Student: Our target is a histidine phosphatase family protein from a Tissierellia bacterium, with this sequence: MKVSFLRHAQTQANRDGILQGRTDTPISDIGVEQANEAAKKWKDISVDCVYCSPLLRARQTAEIVLKGRDVPVIFDDRLSERYFGEFQMRSVEDLLAAGFEWERSYSEYDYSLFGIESLGSVRDRVNSFLEDLKKEPFNHVLIISHGAVAMLFRLYFLGGKLLWDEQKIDNCHWVEYWLER

The starting design is a 94-residue minibinder: MSLKEFLLERIEKVKVILKSGEIVNLEANGDQVFDDIVRVAAESGDPVILQIKFKGFENWMSLMLQPNITKKKLIEHVGAGYPHHKLAEESARQ

Co-folded model of the target and the binder:
Amino acid sequence: MKVSFLRHAQTQANRDGILQGRTDTPISDIGVEQANEAAKKWKDISVDCVYCSPLLRARQTAEIVLKGRDVPVIFDDRLSERYFGEFQMRSVEDLLAAGFEWERSYSEYDYSLFGIESLGSVRDRVNSFLEDLKKEPFNHVLIISHGAVAMLFRLYFLGGKLLWDEQKIDNCHWVEYWLER
Amino acid sequence: MSLKEFLLERIEKVKVILKSGEIVNLEANGDQVFDDIVRVAAESGDPVILQIKFKGFENWMSLMLQPNITKKKLIEHVGAGYPHHKLAEESARQ
């Protein structure tokens, strides 16, 4: 099964370096333009099913990218962004100043004091989703989700060390994987 | 058994969430429920969120519908959203 992962279109918070987590923020005007450009590229690509994060920015991206298409769009809470607790709607700089390190984000113990969802929790719900997806009769699915979820898709398919600054996917960009049964 | 008949036997509750946030609860009254969903989506003029609670499941299935969805395509989309691993679990009850 071909699995395409598309990161939602830009929000103003993305542009300003603000952590959103599960805060329900809309896409920006630039995000609308990005989603329209993605729609042009996706209009002729065969997709059997779309799985989308229920967060507003992912829903709006799906609405634009899939406008007028006759394809199922199913919302799945396991595709929601990593929860960032008290740092939601605060700058990435504030998070780093408080001692968060992207590489050490696999060290879940130190970050629970901030109410941040453990990496293990994100990994477990992504793995649960992908294991269920294996059971579906689809040839090509499109996933519309978020930056941290994209990193755990990468971990599932490619393994290795997660390096946010080198491996993050840009807004409205996508990567393709092959999910074997 | 047809996909429509399979789904109708298993639908417990249905609601449609409009772009405004308004919730429209629909009766799970046989085939009429699909006609009602199509009508509500068309009358909204915007994409809507369909939520279905199936018998024996605690979680609601949730999907986006275009306002121009046809009944045939609606049935296909609801079928695609039905968890296939739970179909195997359902079959074991027989």

How does it sit on the target?

Tutor: All structures and binding outcomes here are computed, not measured. The binder's fourth strand pairs with a target strand, Ser62 and Met64 making backbone hydrogen bonds to target Phe75 and Val73. Between them, binder Leu63 rests against target Ile74. Along the binder's third helix, Lys73 and His77 meet target Asp70, Ala80 touches target Pro72, and His84 reaches target Glu136.

Student: With that baseline, does the binder mutant carrying M64S and K73E bind more tightly or more loosely?

Tutor: Far more loosely, by prediction. Binder Met64 lies against target Glu63, Val73 and Phe75, and binder Lys73 forms a salt bridge with target Asp70. The mutant cannot be placed reliably. Lost packing and charge repulsion are both plausible causes.

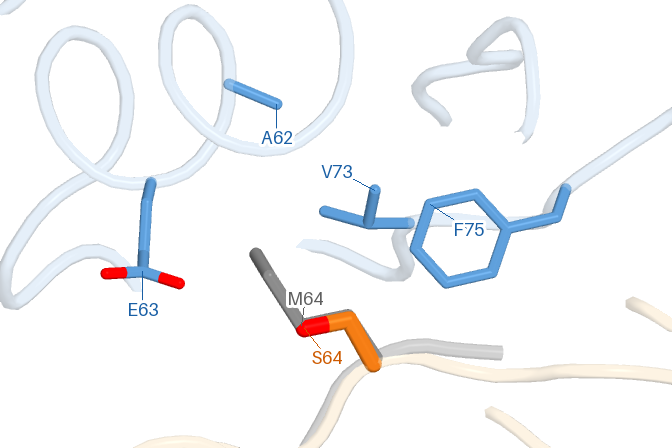
M64S is overlaid on the earlier pose by target Glu63, Val73 and Phe75, with the old side chain gray, the new orange and target residues blue. Only one of the repeated predictions is pictured each time, with dashes for its possible hydrogen bonds; the text follows the consensus of the predictions, so the two can differ.

Student: Is binding lost with M64L?

Tutor: No, predicted binding is preserved. Leucine keeps methionine's packing partners and backbone hydrogen bond, suggesting that a similarly sized hydrophobic side chain suffices. Elsewhere, binder His85 replaces His84 in bonding to target Glu136. Only improvements are carried forward, so the binder keeps Met64.

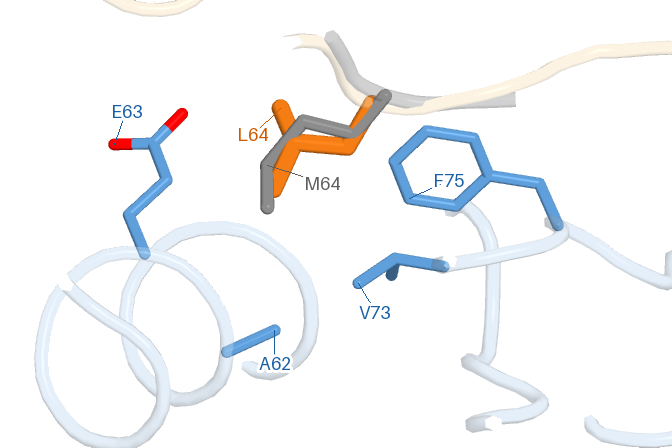
M64L is shown with target Ala62, Glu63, Val73 and Phe75.

Student: Would L63V strengthen the grip?

Tutor: No, it weakens the predicted grip. Valine still touches target Ile74 from the binder's strand, but its shorter side chain may fit less snugly.

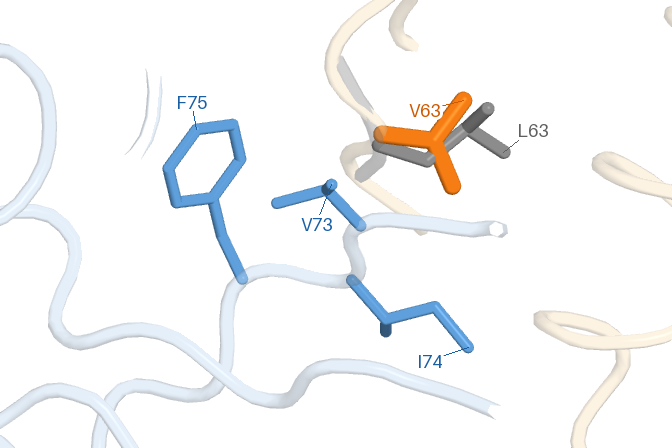
L63V appears beside target Val73, Ile74 and Phe75.

Student: Does L63F bind more tightly or more loosely?

Tutor: More loosely, in the model. Phenylalanine also meets target Ile74, so the contacts alone don't explain the decline. Shape may matter more here than hydrophobic bulk.

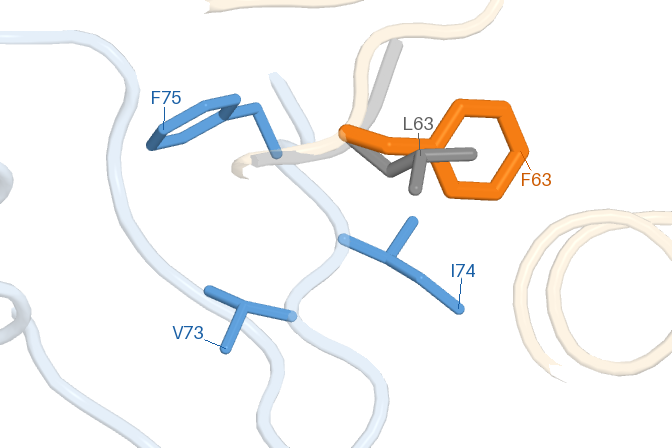
L63F appears beside target Val73, Ile74 and Phe75.

Student: Is binding lost with P47A and L63P?

Tutor: Yes, predicted binding declines sharply. In the baseline, the binder's loop residue Pro47 touches target Glu63, and its Leu63 touches target Ile74; the mutant has no dependable pose. Proline lacks a backbone amide hydrogen and may distort the pairing strand, though the loop substitution could contribute.

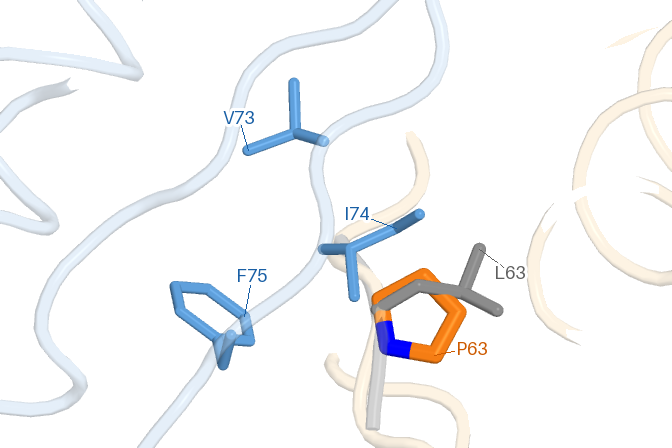
L63P is overlaid on the earlier pose by target Val73, Ile74 and Phe75.

Student: Would S62A with H84N strengthen the grip?

Tutor: No, the modelled grip is much weaker. Binder Ala62 keeps serine's backbone bond and packing with target Phe75. Binder Asn84, however, loses histidine's contacts with target Glu136 and Pro137, and binder His85 leaves target Lys135. That points toward the helix, although neither substitution is tested alone.

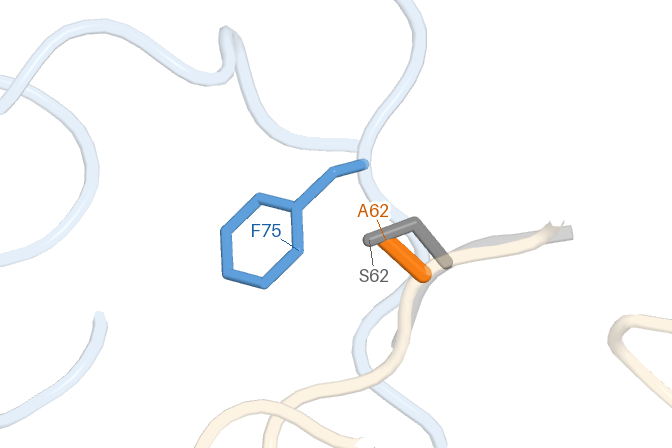
S62A is shown with target Phe75.

Student: Does the mutant with N59K and S91R bind more tightly or more loosely?

Tutor: More tightly, by prediction, and it becomes the baseline. Neither binder position, 59 in a loop or 91 in the third helix, has steady target contact before or after, and binder His84 even loses a hydrogen bond to target Glu136. The contacts don't explain the gain, though added positive charge might suit the site's acidic residues.

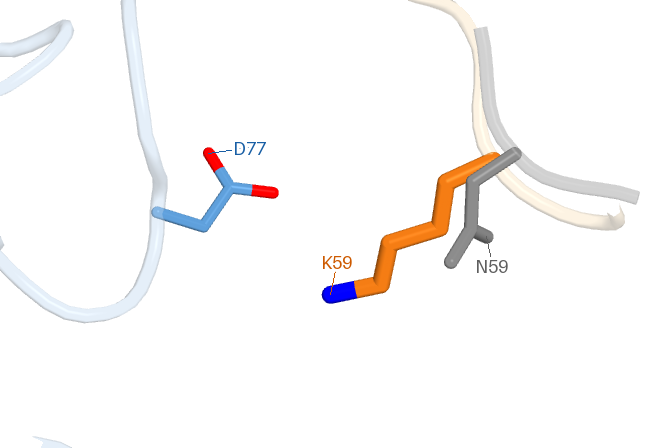
N59K is shown with target Asp77.

Student: Is binding lost with H84M?

Tutor: No, predicted binding improves. Histidine touches target Glu136 and Pro137, whereas methionine settles among target Tyr51, Phe129, Asp132, Leu133 and Glu136. Its flexible, nonpolar side chain probably suits the aromatic rings and leucine there. Binder Gln66 also gains a hydrogen bond to the backbone of target Gly68, and binder Leu87 meets target Asp132, while binder His85 leaves target Lys135. H84M joins the baseline.

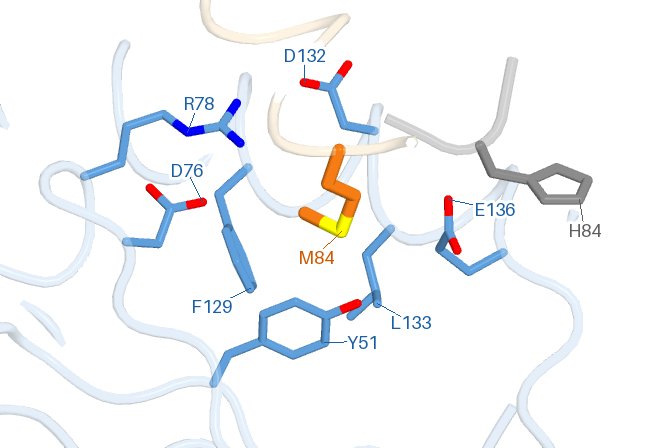
H84M is shown with the old binder overlaid on the new pose, near target Tyr51, Phe129, Asp132, Leu133 and Glu136.

Student: Would K19S strengthen the grip?

Tutor: No, computed binding stays roughly where it is. Serine gives up the salt bridge from this binder loop to target Glu63, so that pairing seems to contribute little. The binder keeps Lys19.

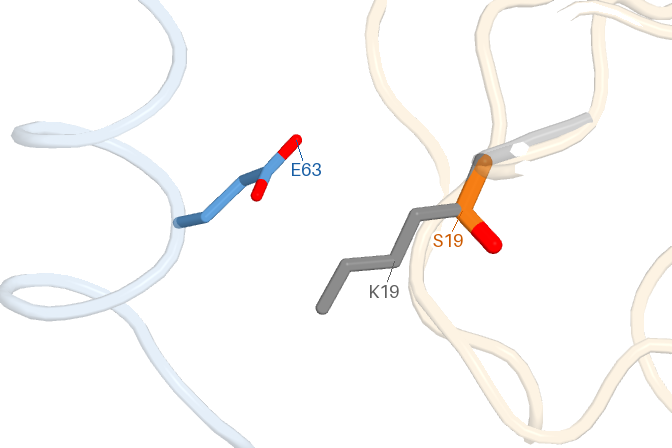
K19S is shown with target Glu63.

Student: Does K19N with M64W bind more tightly or more loosely?

Tutor: More loosely, the prediction says. Binder Asn19 loses the same salt bridge. Binder Trp64 keeps the strand's backbone bond but trades target Ala62 for Arg59, and the bond to target Gly68 disappears. Since K19S is tolerated, tryptophan's bulk is the likelier cause, though it isn't isolated.

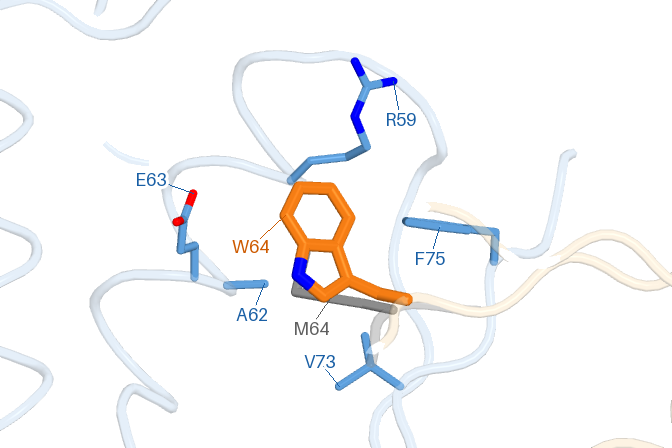
M64W appears with target Arg59, Ala62, Glu63, Val73 and Phe75.

Student: Is binding lost with L63Y and K73H?

Tutor: Yes, it is predicted to decline. Binder Tyr63 still touches target Ile74, while binder His73 replaces the salt bridge to target Asp70 with a hydrogen bond. The bond to target Gly68 also goes. Either the aromatic ring, echoing L63F, or the lost charge could be responsible.

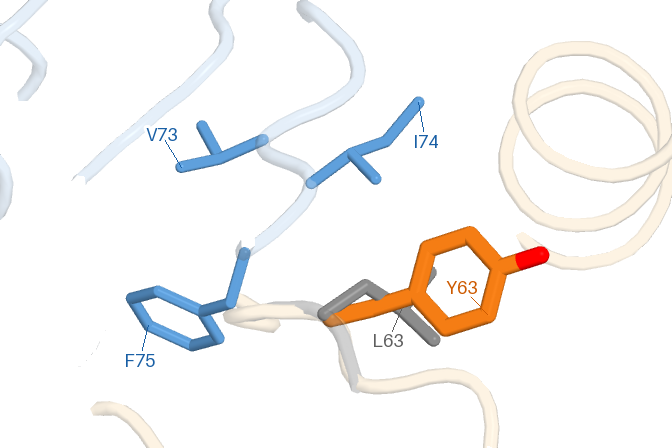
L63Y appears beside target Val73, Ile74 and Phe75.

Student: Would L63Q with L87R strengthen the grip?

Tutor: No, expected binding is about the same, so neither is kept. Binder Gln63 maintains contact with target Ile74. On the helix, binder Arg87 still touches target Asp132 and adds a salt bridge to target Glu136, but approaches the target's positive Lys135. Gains and costs may cancel, so glutamine alone isn't necessarily harmless.

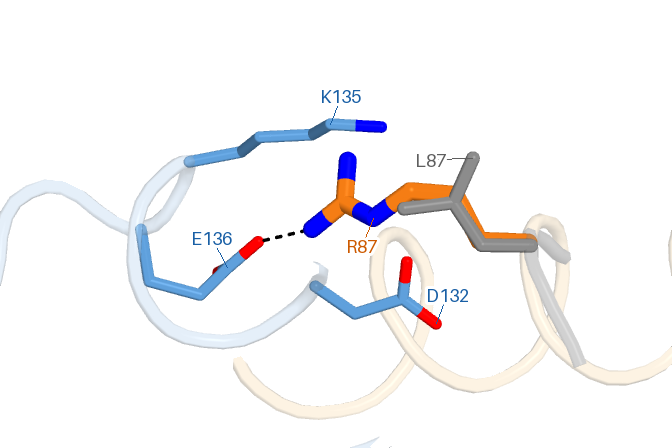
L87R is shown with target Asp132, Lys135 and Glu136.

Student: Does A80V bind more tightly or more loosely?

Tutor: Neither; it is predicted to bind about as well. Valine keeps alanine's contact with target Pro72 and adds target Cys49 and Phe138. There seems to be room beside the helix, but no clear reward for filling it this way.

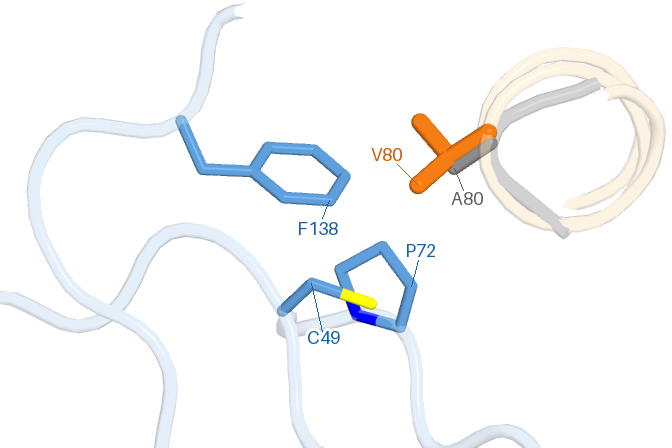
A80V is shown with target Cys49, Pro72 and Phe138.

Student: Is binding lost with P83R?

Tutor: No, it is preserved in the model. Proline only grazes target Glu136 from the helix, whereas arginine forms a salt bridge with it. Neighbouring binder Met84 loses contact with target Phe129 and Glu136, which may offset the benefit.

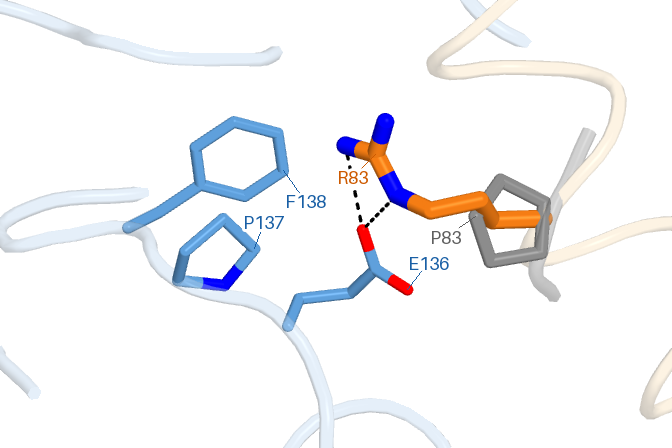
P83R is shown with target Glu136, Pro137 and Phe138.

Student: Would M84L strengthen the grip?

Tutor: No, the predicted grip hardly changes. Leucine retains target Tyr51, Phe129 and Asp132 while giving up target Leu133 and Glu136. Nonpolar contact with the aromatic part of this patch may be enough. The binder keeps Met84.

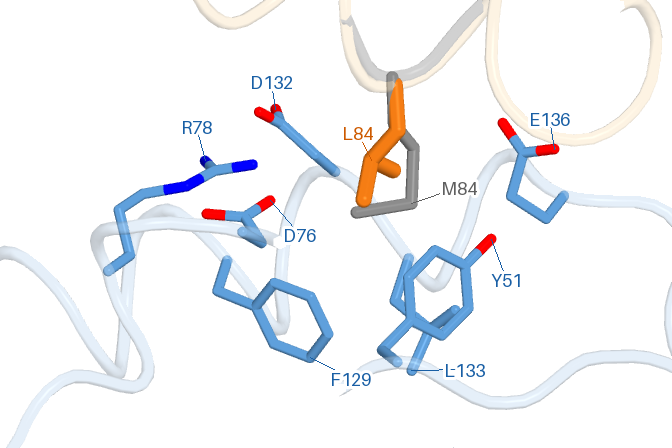
M84L appears near target Tyr51, Phe129, Asp132, Leu133 and Glu136.

Student: Does P83R with R91Y bind more tightly or more loosely?

Tutor: Neither; computed binding is similar. In the baseline, binder Arg91 now forms a salt bridge with target Asp132 but sits near the target's positive Arg78 and Lys135. Tyrosine instead lies against target Arg78, Asp124, Arg125 and Ser128, hydrogen bonding to that Arg125's backbone. Binder Arg83 again pairs with target Glu136, but binder His77, Ala80 and Met84 each give up some contact, perhaps cancelling the gains.

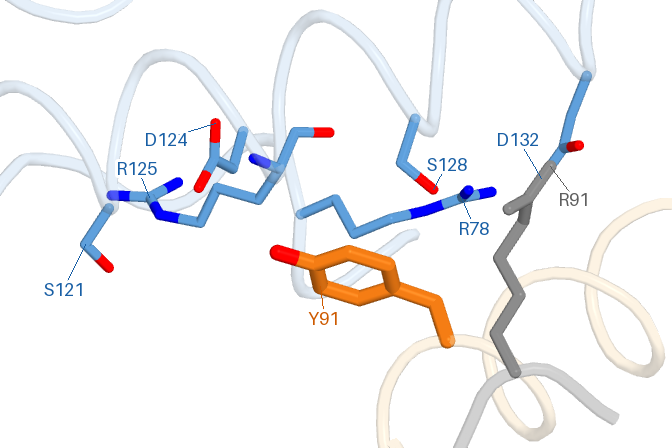
R91Y appears near target Arg78, Asp124, Arg125, Ser128 and Asp132.

Student: Is binding lost with P83R and R91S?

Tutor: No, predicted binding holds, and the baseline stays. Binder Ser91 makes a hydrogen bond to target Asp132 in place of the salt bridge, and avoids the nearness of like charges. Binder Arg83 behaves as it does alone, suggesting that arginine at 91 is dispensable in this setting.

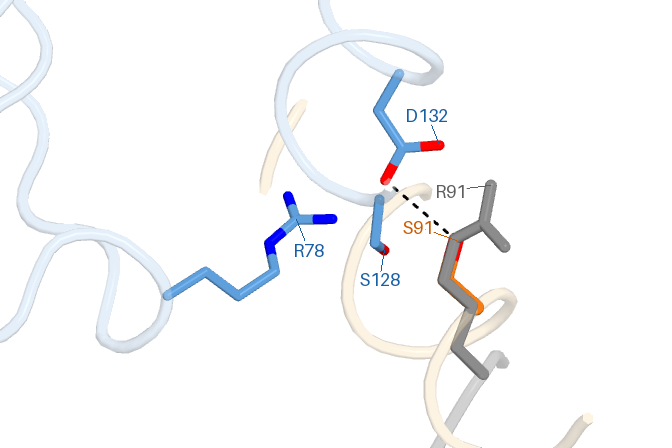
R91S is shown with target Arg78, Ser128 and Asp132.

Student: Which design is best overall?

Tutor: The one carrying N59K, H84M and S91R, which is predicted to bind far better than the start, with a confidently modelled interface. Its sequence is: MSLKEFLLERIEKVKVILKSGEIVNLEANGDQVFDDIVRVAAESGDPVILQIKFKGFEKWMSLMLQPNITKKKLIEHVGAGYPMHKLAEERARQ

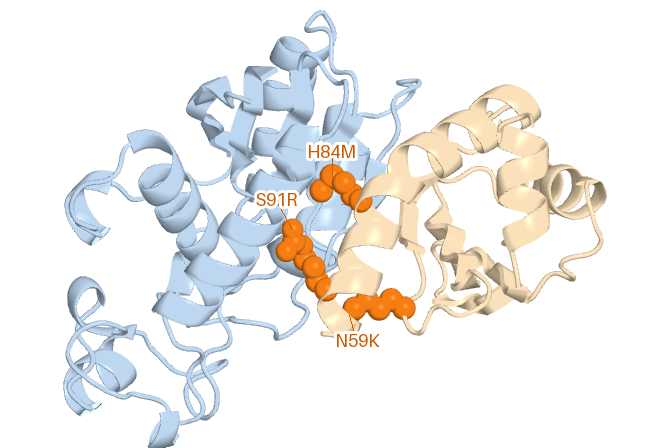
The final complex shows the target in pale blue and the binder in pale orange, with the N59K, H84M and S91R side chains as orange spheres.

Student: What does this target want from a binder?

Tutor: The predictions favor a binder strand paired with target Val73 through Phe75, carrying leucine at 63 and methionine or leucine at 64. On the binder's helix, they favor methionine or leucine at 84, against target Tyr51 and Phe129. Keeping binder Lys73 opposite target Asp70 looks prudent, though it is never changed alone. Binder Lys59 and Arg91 help when introduced together, for uncertain reasons.

They argue against valine or phenylalanine at binder position 63. From paired substitutions, they also cast doubt on proline or tyrosine there, serine or tryptophan at 64, and asparagine at 84. Extra salt bridges to target Glu136 bring no clear predicted gain, so the priorities are intact strand pairing and well-fitted, medium-sized hydrophobic side chains.